# Single changes to a minibinder against a secreted Pseudomonadota protein

The target is a secreted protein from Pseudomonadota, possibly represented here by one domain.

Target sequence: MRHYKLLALAAMFLCGSSFASDVYFVCDTAKGTIKLDENNGVIRYTLSKDRKTEFNYESKGNDYSGFKYNHYSRFQTDYFNVSFVNTGYKYTIFSNYEDESESRGVSVTNLNSKKESVYDCKSVGIDRLSDLSAKLACDKDNALGCE

Starting minibinder sequence: DPALELLMKAALGQADEEQQGQVKELMKEMTIDQRLALKMVFHEAAEAGAEKVDRDELRARLEKVLRMQ

All structures and binding effects below are computed estimates that only experiments could confirm.

## 1. Mutant L36Q

Relative to the starting design, L36Q improves predicted binding. Leu36, in the binder's third helix, rests against target Tyr79. Gln36 keeps that contact, reaches target Leu144 and hydrogen-bonds to target Asn81 and Asn96. The gain probably arises because an amide can pair with these asparagines, as a hydrocarbon cannot. Nearby, binder Asp33 trades its hydrogen bond to target Asn81 for a salt bridge with Lys90. This mutant becomes the incumbent, the design on which further changes are made.

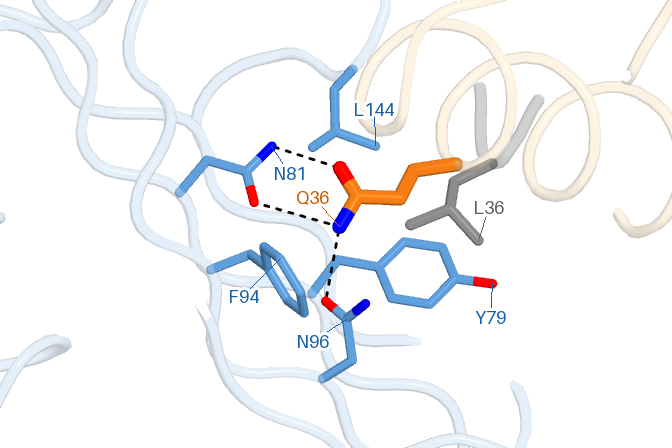
L36Q near target Tyr79, Asn81, Asn96 and Leu144, with the old side chain in gray, the new one in orange and target residues in blue. Here and below, any dashes link polar atoms that lie close in one sampled model; the text counts only contacts that most of the models share.

## 2. Mutant I32L

Taken alone, I32L is predicted to bind the target less tightly than the incumbent. At this position in helix 3, both isomers lie against target Thr92, Phe94 and Ser107 and form a backbone hydrogen bond to Glu116. Small shifts occur elsewhere, including loss of the contact between binder Thr31 and target Thr109. Isoleucine's β-branched shape may fit better, although the unchanged partners leave the cause uncertain.

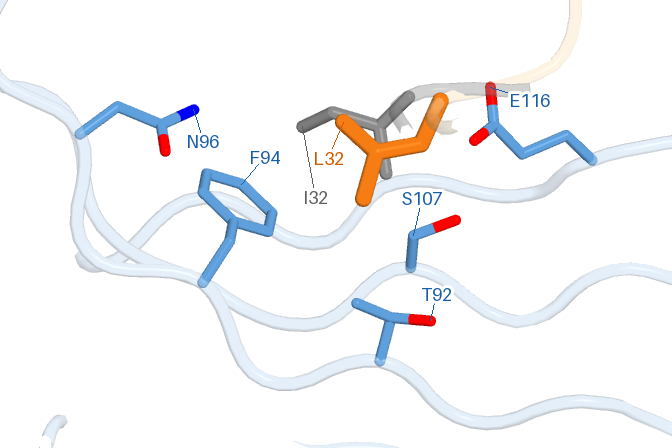
I32L beside target Thr92, Phe94, Ser107 and Glu116.

## 3. Mutant K64Y

For K64Y, the computed call is worse. Lys64, in binder helix 4, hydrogen-bonds to the backbone of target Lys140 and lies along Asp141 and Ala143. Tyr64 only grazes Asp141, and binder Ala37 and Met68 also lose touch with target Ala143. A rigid ring seems a poor substitute for a flexible amine that can reach the backbone of this loop.

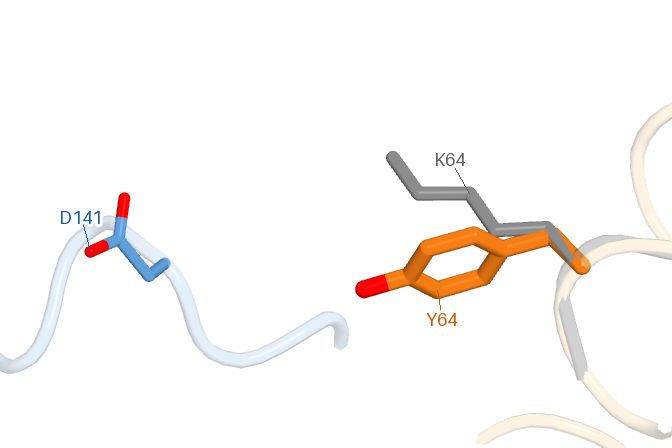
K64Y near target Asp141, with the old binder overlaid on the new pose.

## 4. Mutant E47L

E47L is likely, in the prediction, to be highly detrimental to binding. Glu47, in binder helix 3, forms a salt bridge with target Arg74. With leucine, the complex cannot be modelled reliably, so there are no new contacts to interpret. Leucine cannot pair with arginine, but this mutant alone does not show that the missing bridge causes the decline.

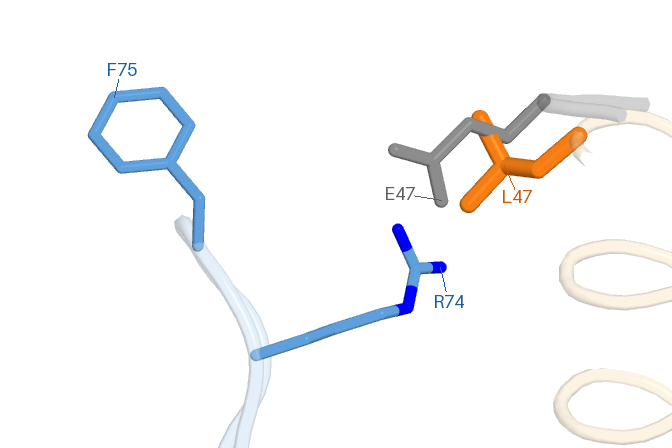
E47L with target Arg74 and Phe75.

## 5. Mutant I32M

With I32M, modelled binding deteriorates relative to the incumbent. Met32 keeps the contact with target Phe94 and the backbone hydrogen bond to Glu116, but gives up isoleucine's contacts with Thr92 and Ser107. Binder Gln36 also parts from target Leu144. Together with I32L, this suggests that the strand surface prefers a compact, β-branched side chain to other hydrophobic shapes.

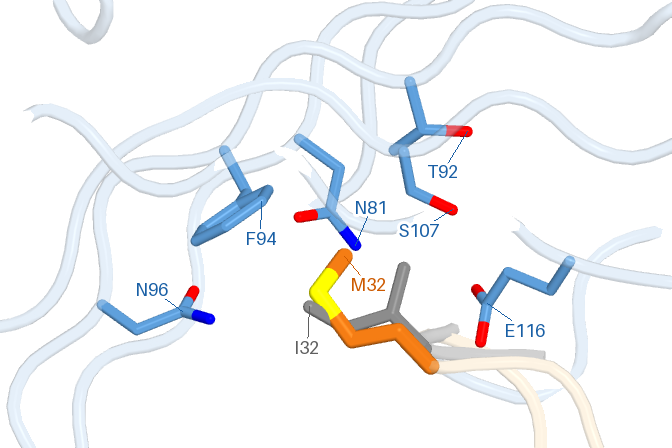
I32M among target Thr92, Phe94, Ser107 and Glu116.

## 6. Mutant K39M

On its own, K39M is expected to bind far less tightly than the incumbent. Lys39, in binder helix 3, forms a salt bridge with target Glu98. Met39 lies against Glu98 and Tyr79 but offers no charge, which probably accounts for much of the loss. Binder Lys64 also loses its hydrogen bond to the target Lys140 backbone, and a new bond from binder His43 to target Thr77 does not compensate.

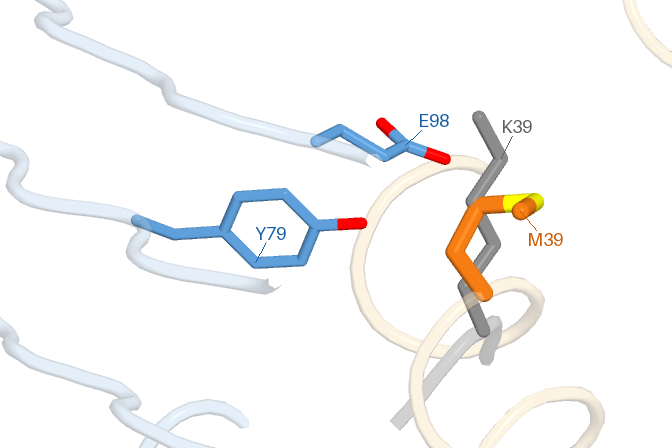
K39M next to target Tyr79 and Glu98.

## 7. Mutant T31S

The predicted call on T31S is much worse. Thr31, in the binder loop just before helix 3, sits against target Thr109, whereas Ser31 merely brushes Glu116. Serine keeps the hydroxyl but lacks the methyl group, which may provide packing or steady the start of the helix. The small contact difference does not fully explain so large an effect.

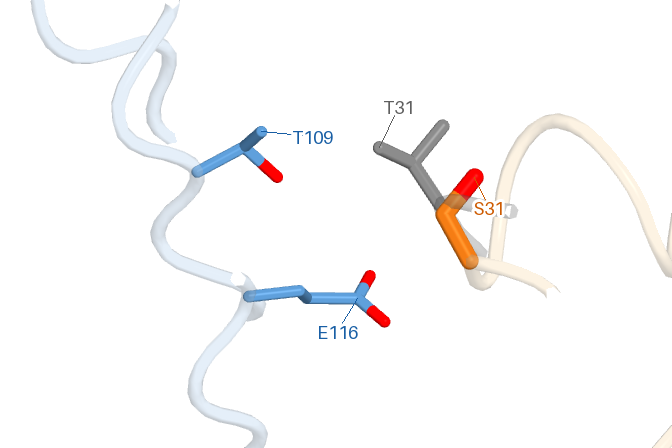
T31S near target Thr109 and Glu116.

## 8. Mutant E47Y

Relative to the incumbent, E47Y is predicted to be roughly neutral for binding. Tyr47 exchanges the salt bridge with target Arg74 for contact with Phe75. Binder Glu44 likewise loses its bridge to Arg74 and meets Phe75. Aromatic packing may offset the lost charge pairs, so a missing bridge is not enough to explain E47L. The incumbent keeps Glu47.

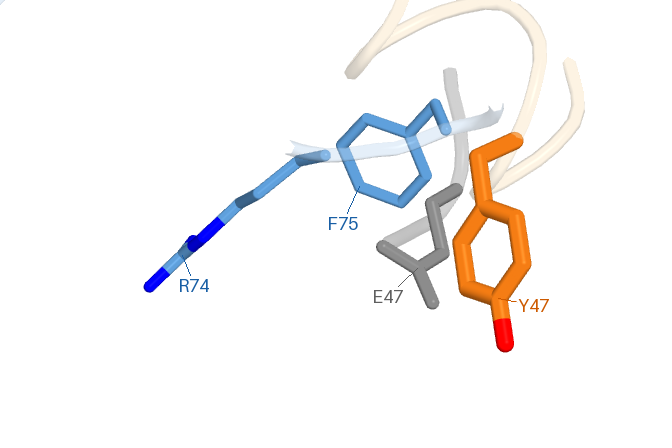
E47Y alongside target Arg74 and Phe75.

## 9. Mutant Q36M

Under Q36M, predicted binding deteriorates sharply. Binder Gln36 touches target Tyr79 and Leu144 and hydrogen-bonds to Asn81 and Asn96, while the methionine mutant yields no dependable arrangement on the target. Methionine has a similar length but no amide. The result is consistent with L36Q in suggesting that this site rewards hydrogen bonding.

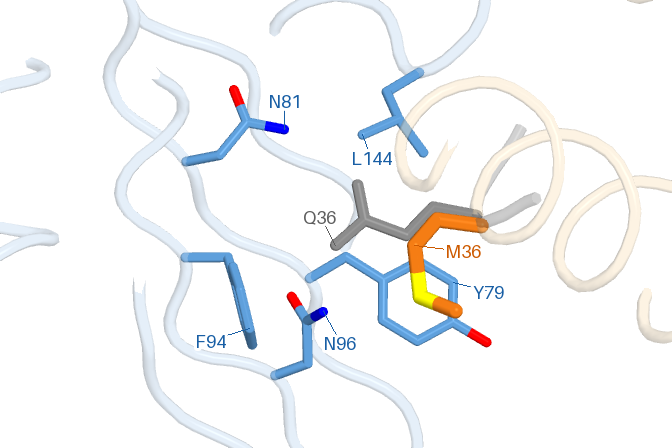
Q36M with target Tyr79, Asn81, Asn96 and Leu144.

## 10. Mutant D33Q

Taken alone, D33Q is predicted to bind far more tightly than the incumbent. Asp33, early in binder helix 3, has a salt bridge with target Lys90 and a hydrogen bond to Asn142. Gln33 hydrogen-bonds to Lys90 and settles against Asn81 and Thr92. Its longer, neutral side chain may cover these strands at a lower cost of shedding water.

The neighbors adjust: binder Thr31 moves from target Thr109 to Glu116, and binder Ile32 from target Thr92 and Ser107 to Val118. Binder Gln69 also reaches target Leu111. The design carrying L36Q/D33Q becomes the incumbent.

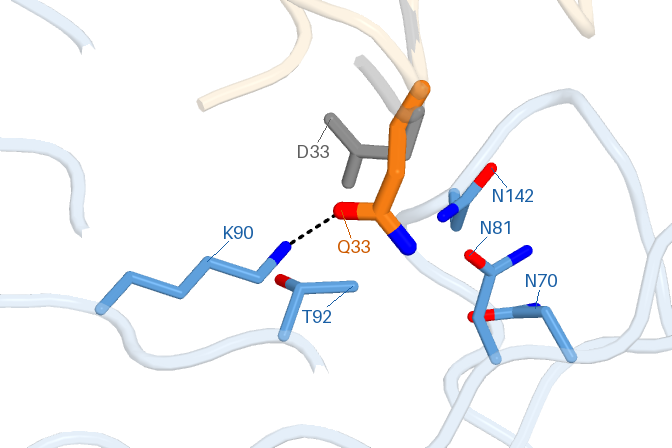
D33Q among target Asn81, Lys90, Thr92 and Asn142.

## 11. Mutant E47D

For E47D, the computed call is no appreciable difference. Asp47 preserves the salt bridge with target Arg74 despite being a carbon shorter, and binder Ala37 gains contact with target Leu144. The flexible arginine can presumably accommodate either acid. The change is not carried forward.

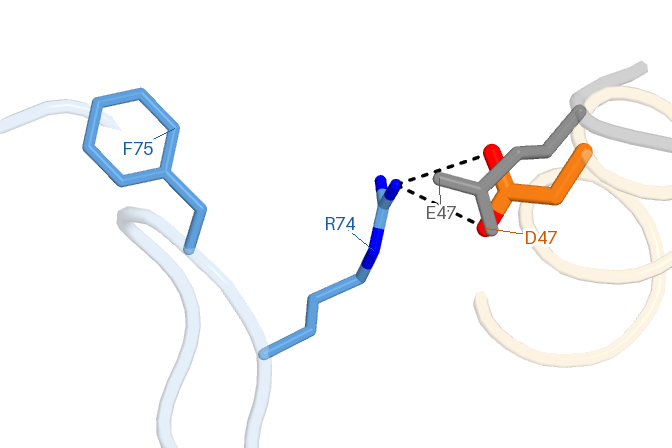
E47D beside target Arg74 and Phe75.

## 12. Mutant V41I

V41I is likely to be neutral for modelled binding. Neither valine nor isoleucine at this position in binder helix 3 makes lasting contact with the target, although binder Ala37 again reaches target Leu144. The extra carbon appears to be tolerated without benefit, and Val41 stays.

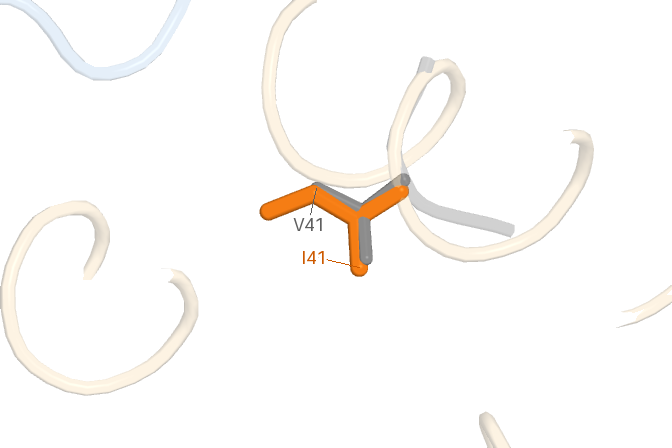
V41I, with no target residue close enough to be drawn.

## 13. Mutant M27Q

With M27Q, predicted binding deteriorates relative to the incumbent. This position lies in binder helix 2, and neither side chain consistently touches the target. The contacts therefore do not explain the result. Methionine may help support the binder's own fold in a way that polar glutamine cannot.

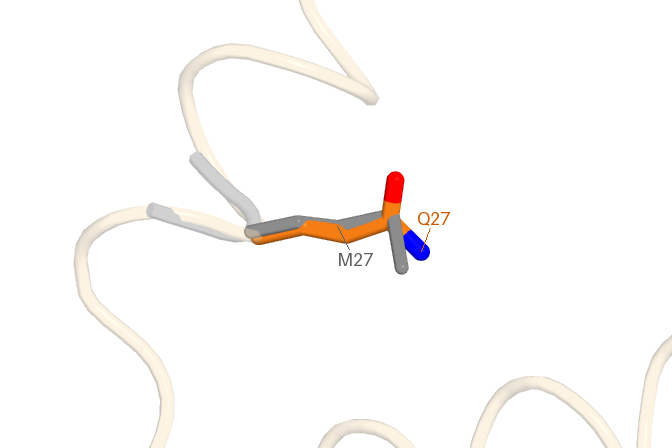
M27Q, with no target residue near enough to appear.

## 14. Mutant H43G

By itself, H43G is expected to bind about as tightly as the incumbent. His43, in binder helix 3, only skims target Tyr72, and Gly43 is similarly marginal near Arg74. The imidazole seems to add little, and glycine's usual cost in a helix is not evident here. The incumbent retains His43.

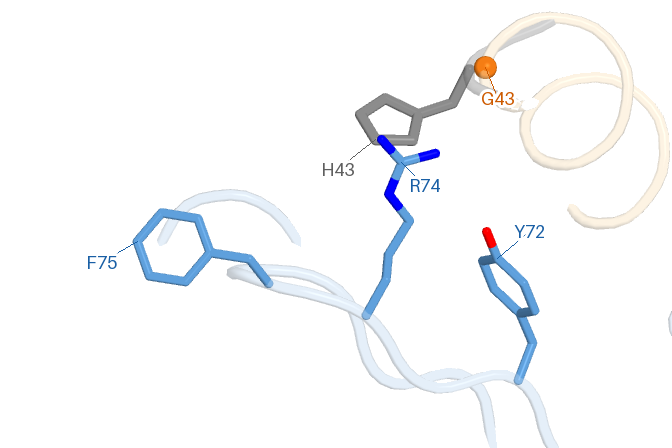
H43G near target Tyr72, Arg74 and Phe75.

## 15. Mutant Q36A

The modelled call on Q36A is worse. Ala36 still touches target Tyr79 but cannot form glutamine's hydrogen bonds to Asn81 and Asn96. Binder Gln33 switches its hydrogen bond from target Lys90 to Asn81, perhaps partly filling the vacancy. Contact with the tyrosine alone appears insufficient at this site.

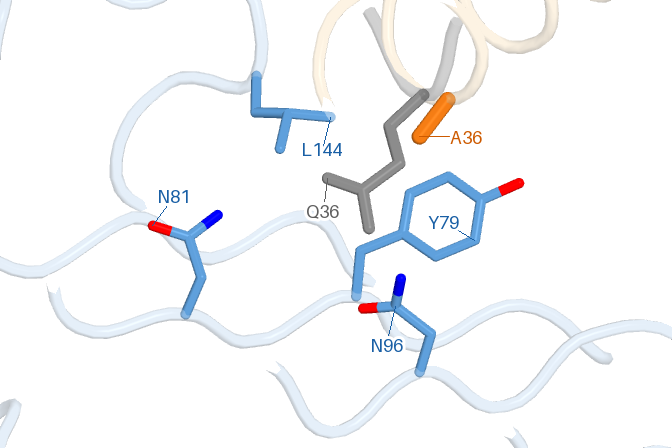
Q36A with target Tyr79, Asn81 and Asn96.

## 16. Mutant Q36M

Q36M, now made with Gln33 present, is predicted to be detrimental to binding. Met36 lies against target Tyr79 and Asn96 without the amide's hydrogen bonds, while binder Gln33 gains a hydrogen bond to target Asn81. Gln33 may cushion the loss, which is milder than in the Asp33 background. Leucine, alanine and methionine all trail glutamine here, pointing to the amide as the useful feature.

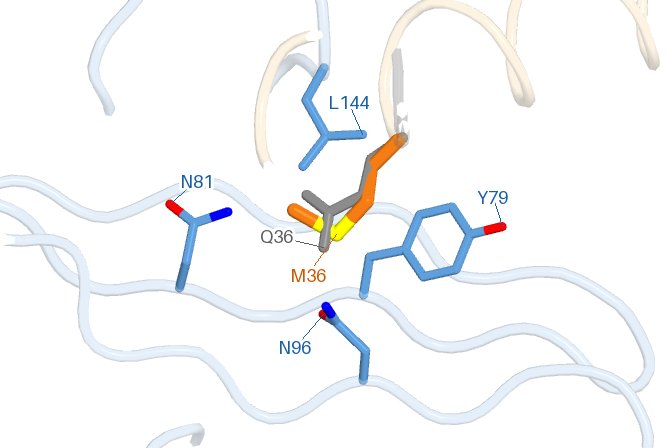
Q36M in the Gln33 background, near target Tyr79, Asn81 and Asn96.

## 17. Mutant A37L

Relative to the incumbent, A37L weakens computed binding. Ala37, in binder helix 3, touches target Ala143, and Leu37 extends to Leu144 as well. Binder Gln36 and Lys39 also gain packing, but binder Gln33 loses its contacts with target Asn81, Lys90 and Thr92. The bulkier side chain may shift the helix enough to sacrifice a more valuable interaction.

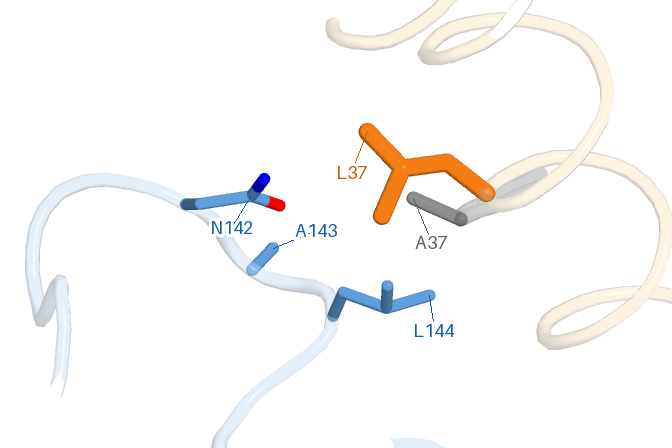
A37L against target Asn142, Ala143 and Leu144.

## 18. Mutant Q33S

Taken alone, Q33S is predicted to bind far less tightly than the incumbent. Binder Gln33 lies against target Asn81 and Thr92 and hydrogen-bonds to Lys90. Ser33 makes only faint contact with the former residues and loses the hydrogen bond. Since aspartate also fares much worse than glutamine, the position probably needs reach as well as polarity.

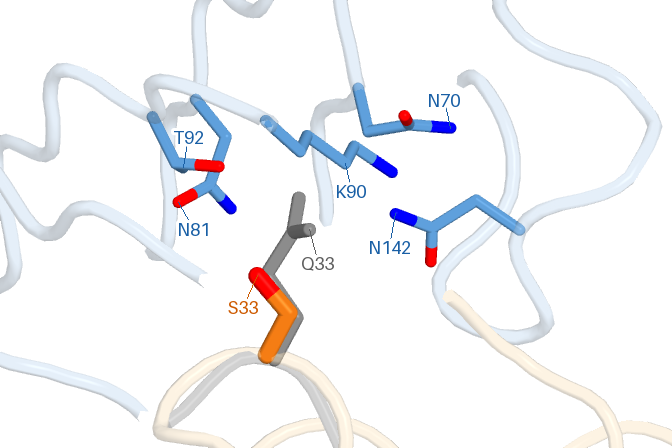
Q33S near target Asn81, Lys90 and Thr92.

## What the predictions favor

The best design carries L36Q/D33Q. Its predicted binding is far better than that of the starting design, and its interface is modelled with confidence.

Final minibinder sequence: DPALELLMKAALGQADEEQQGQVKELMKEMTIQQRQALKMVFHEAAEAGAEKVDRDELRARLEKVLRMQ

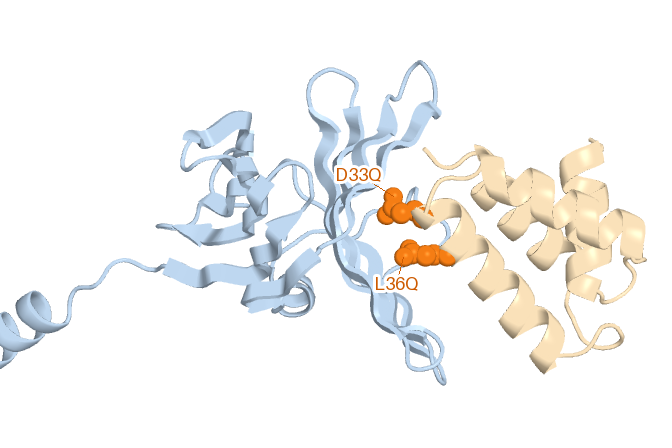
The whole final complex, with the target in pale blue, the binder in pale orange and the side chains that differ from the start as orange spheres.

The predictions favor a helix that presents long, neutral amides to the target's polar strands. Binder Gln33 meets target Asn81, Lys90 and Thr92, while binder Gln36 rests on target Tyr79 and hydrogen-bonds to Asn81 and Asn96. Shorter residues at 33 and nonpolar ones at 36 are disfavored.

Around this pair, the models prefer β-branched residues at binder positions 31 and 32, with threonine by target Glu116 and isoleucine against Phe94 and Val118. They also favor a small residue at binder position 37 facing target Ala143, a positive charge at 39 for target Glu98, and lysine at 64 for the target Lys140 backbone. Binder Met40 covers target Tyr72 and Leu144, Glu44 engages Tyr72 and Arg74, and Met68 meets Asn142 and Ala143, though none of these binder residues is tested by a change.

Binder position 47 accepts either acid or tyrosine, but not leucine. Positions 41 and 43 tolerate the changes tried, while Met27 is best retained despite lying outside the interface. Adding hydrophobic bulk or removing polar groups merely to increase packing is best avoided, since the predictions reward side chains that match this target's hydrogen-bonding groups and charges.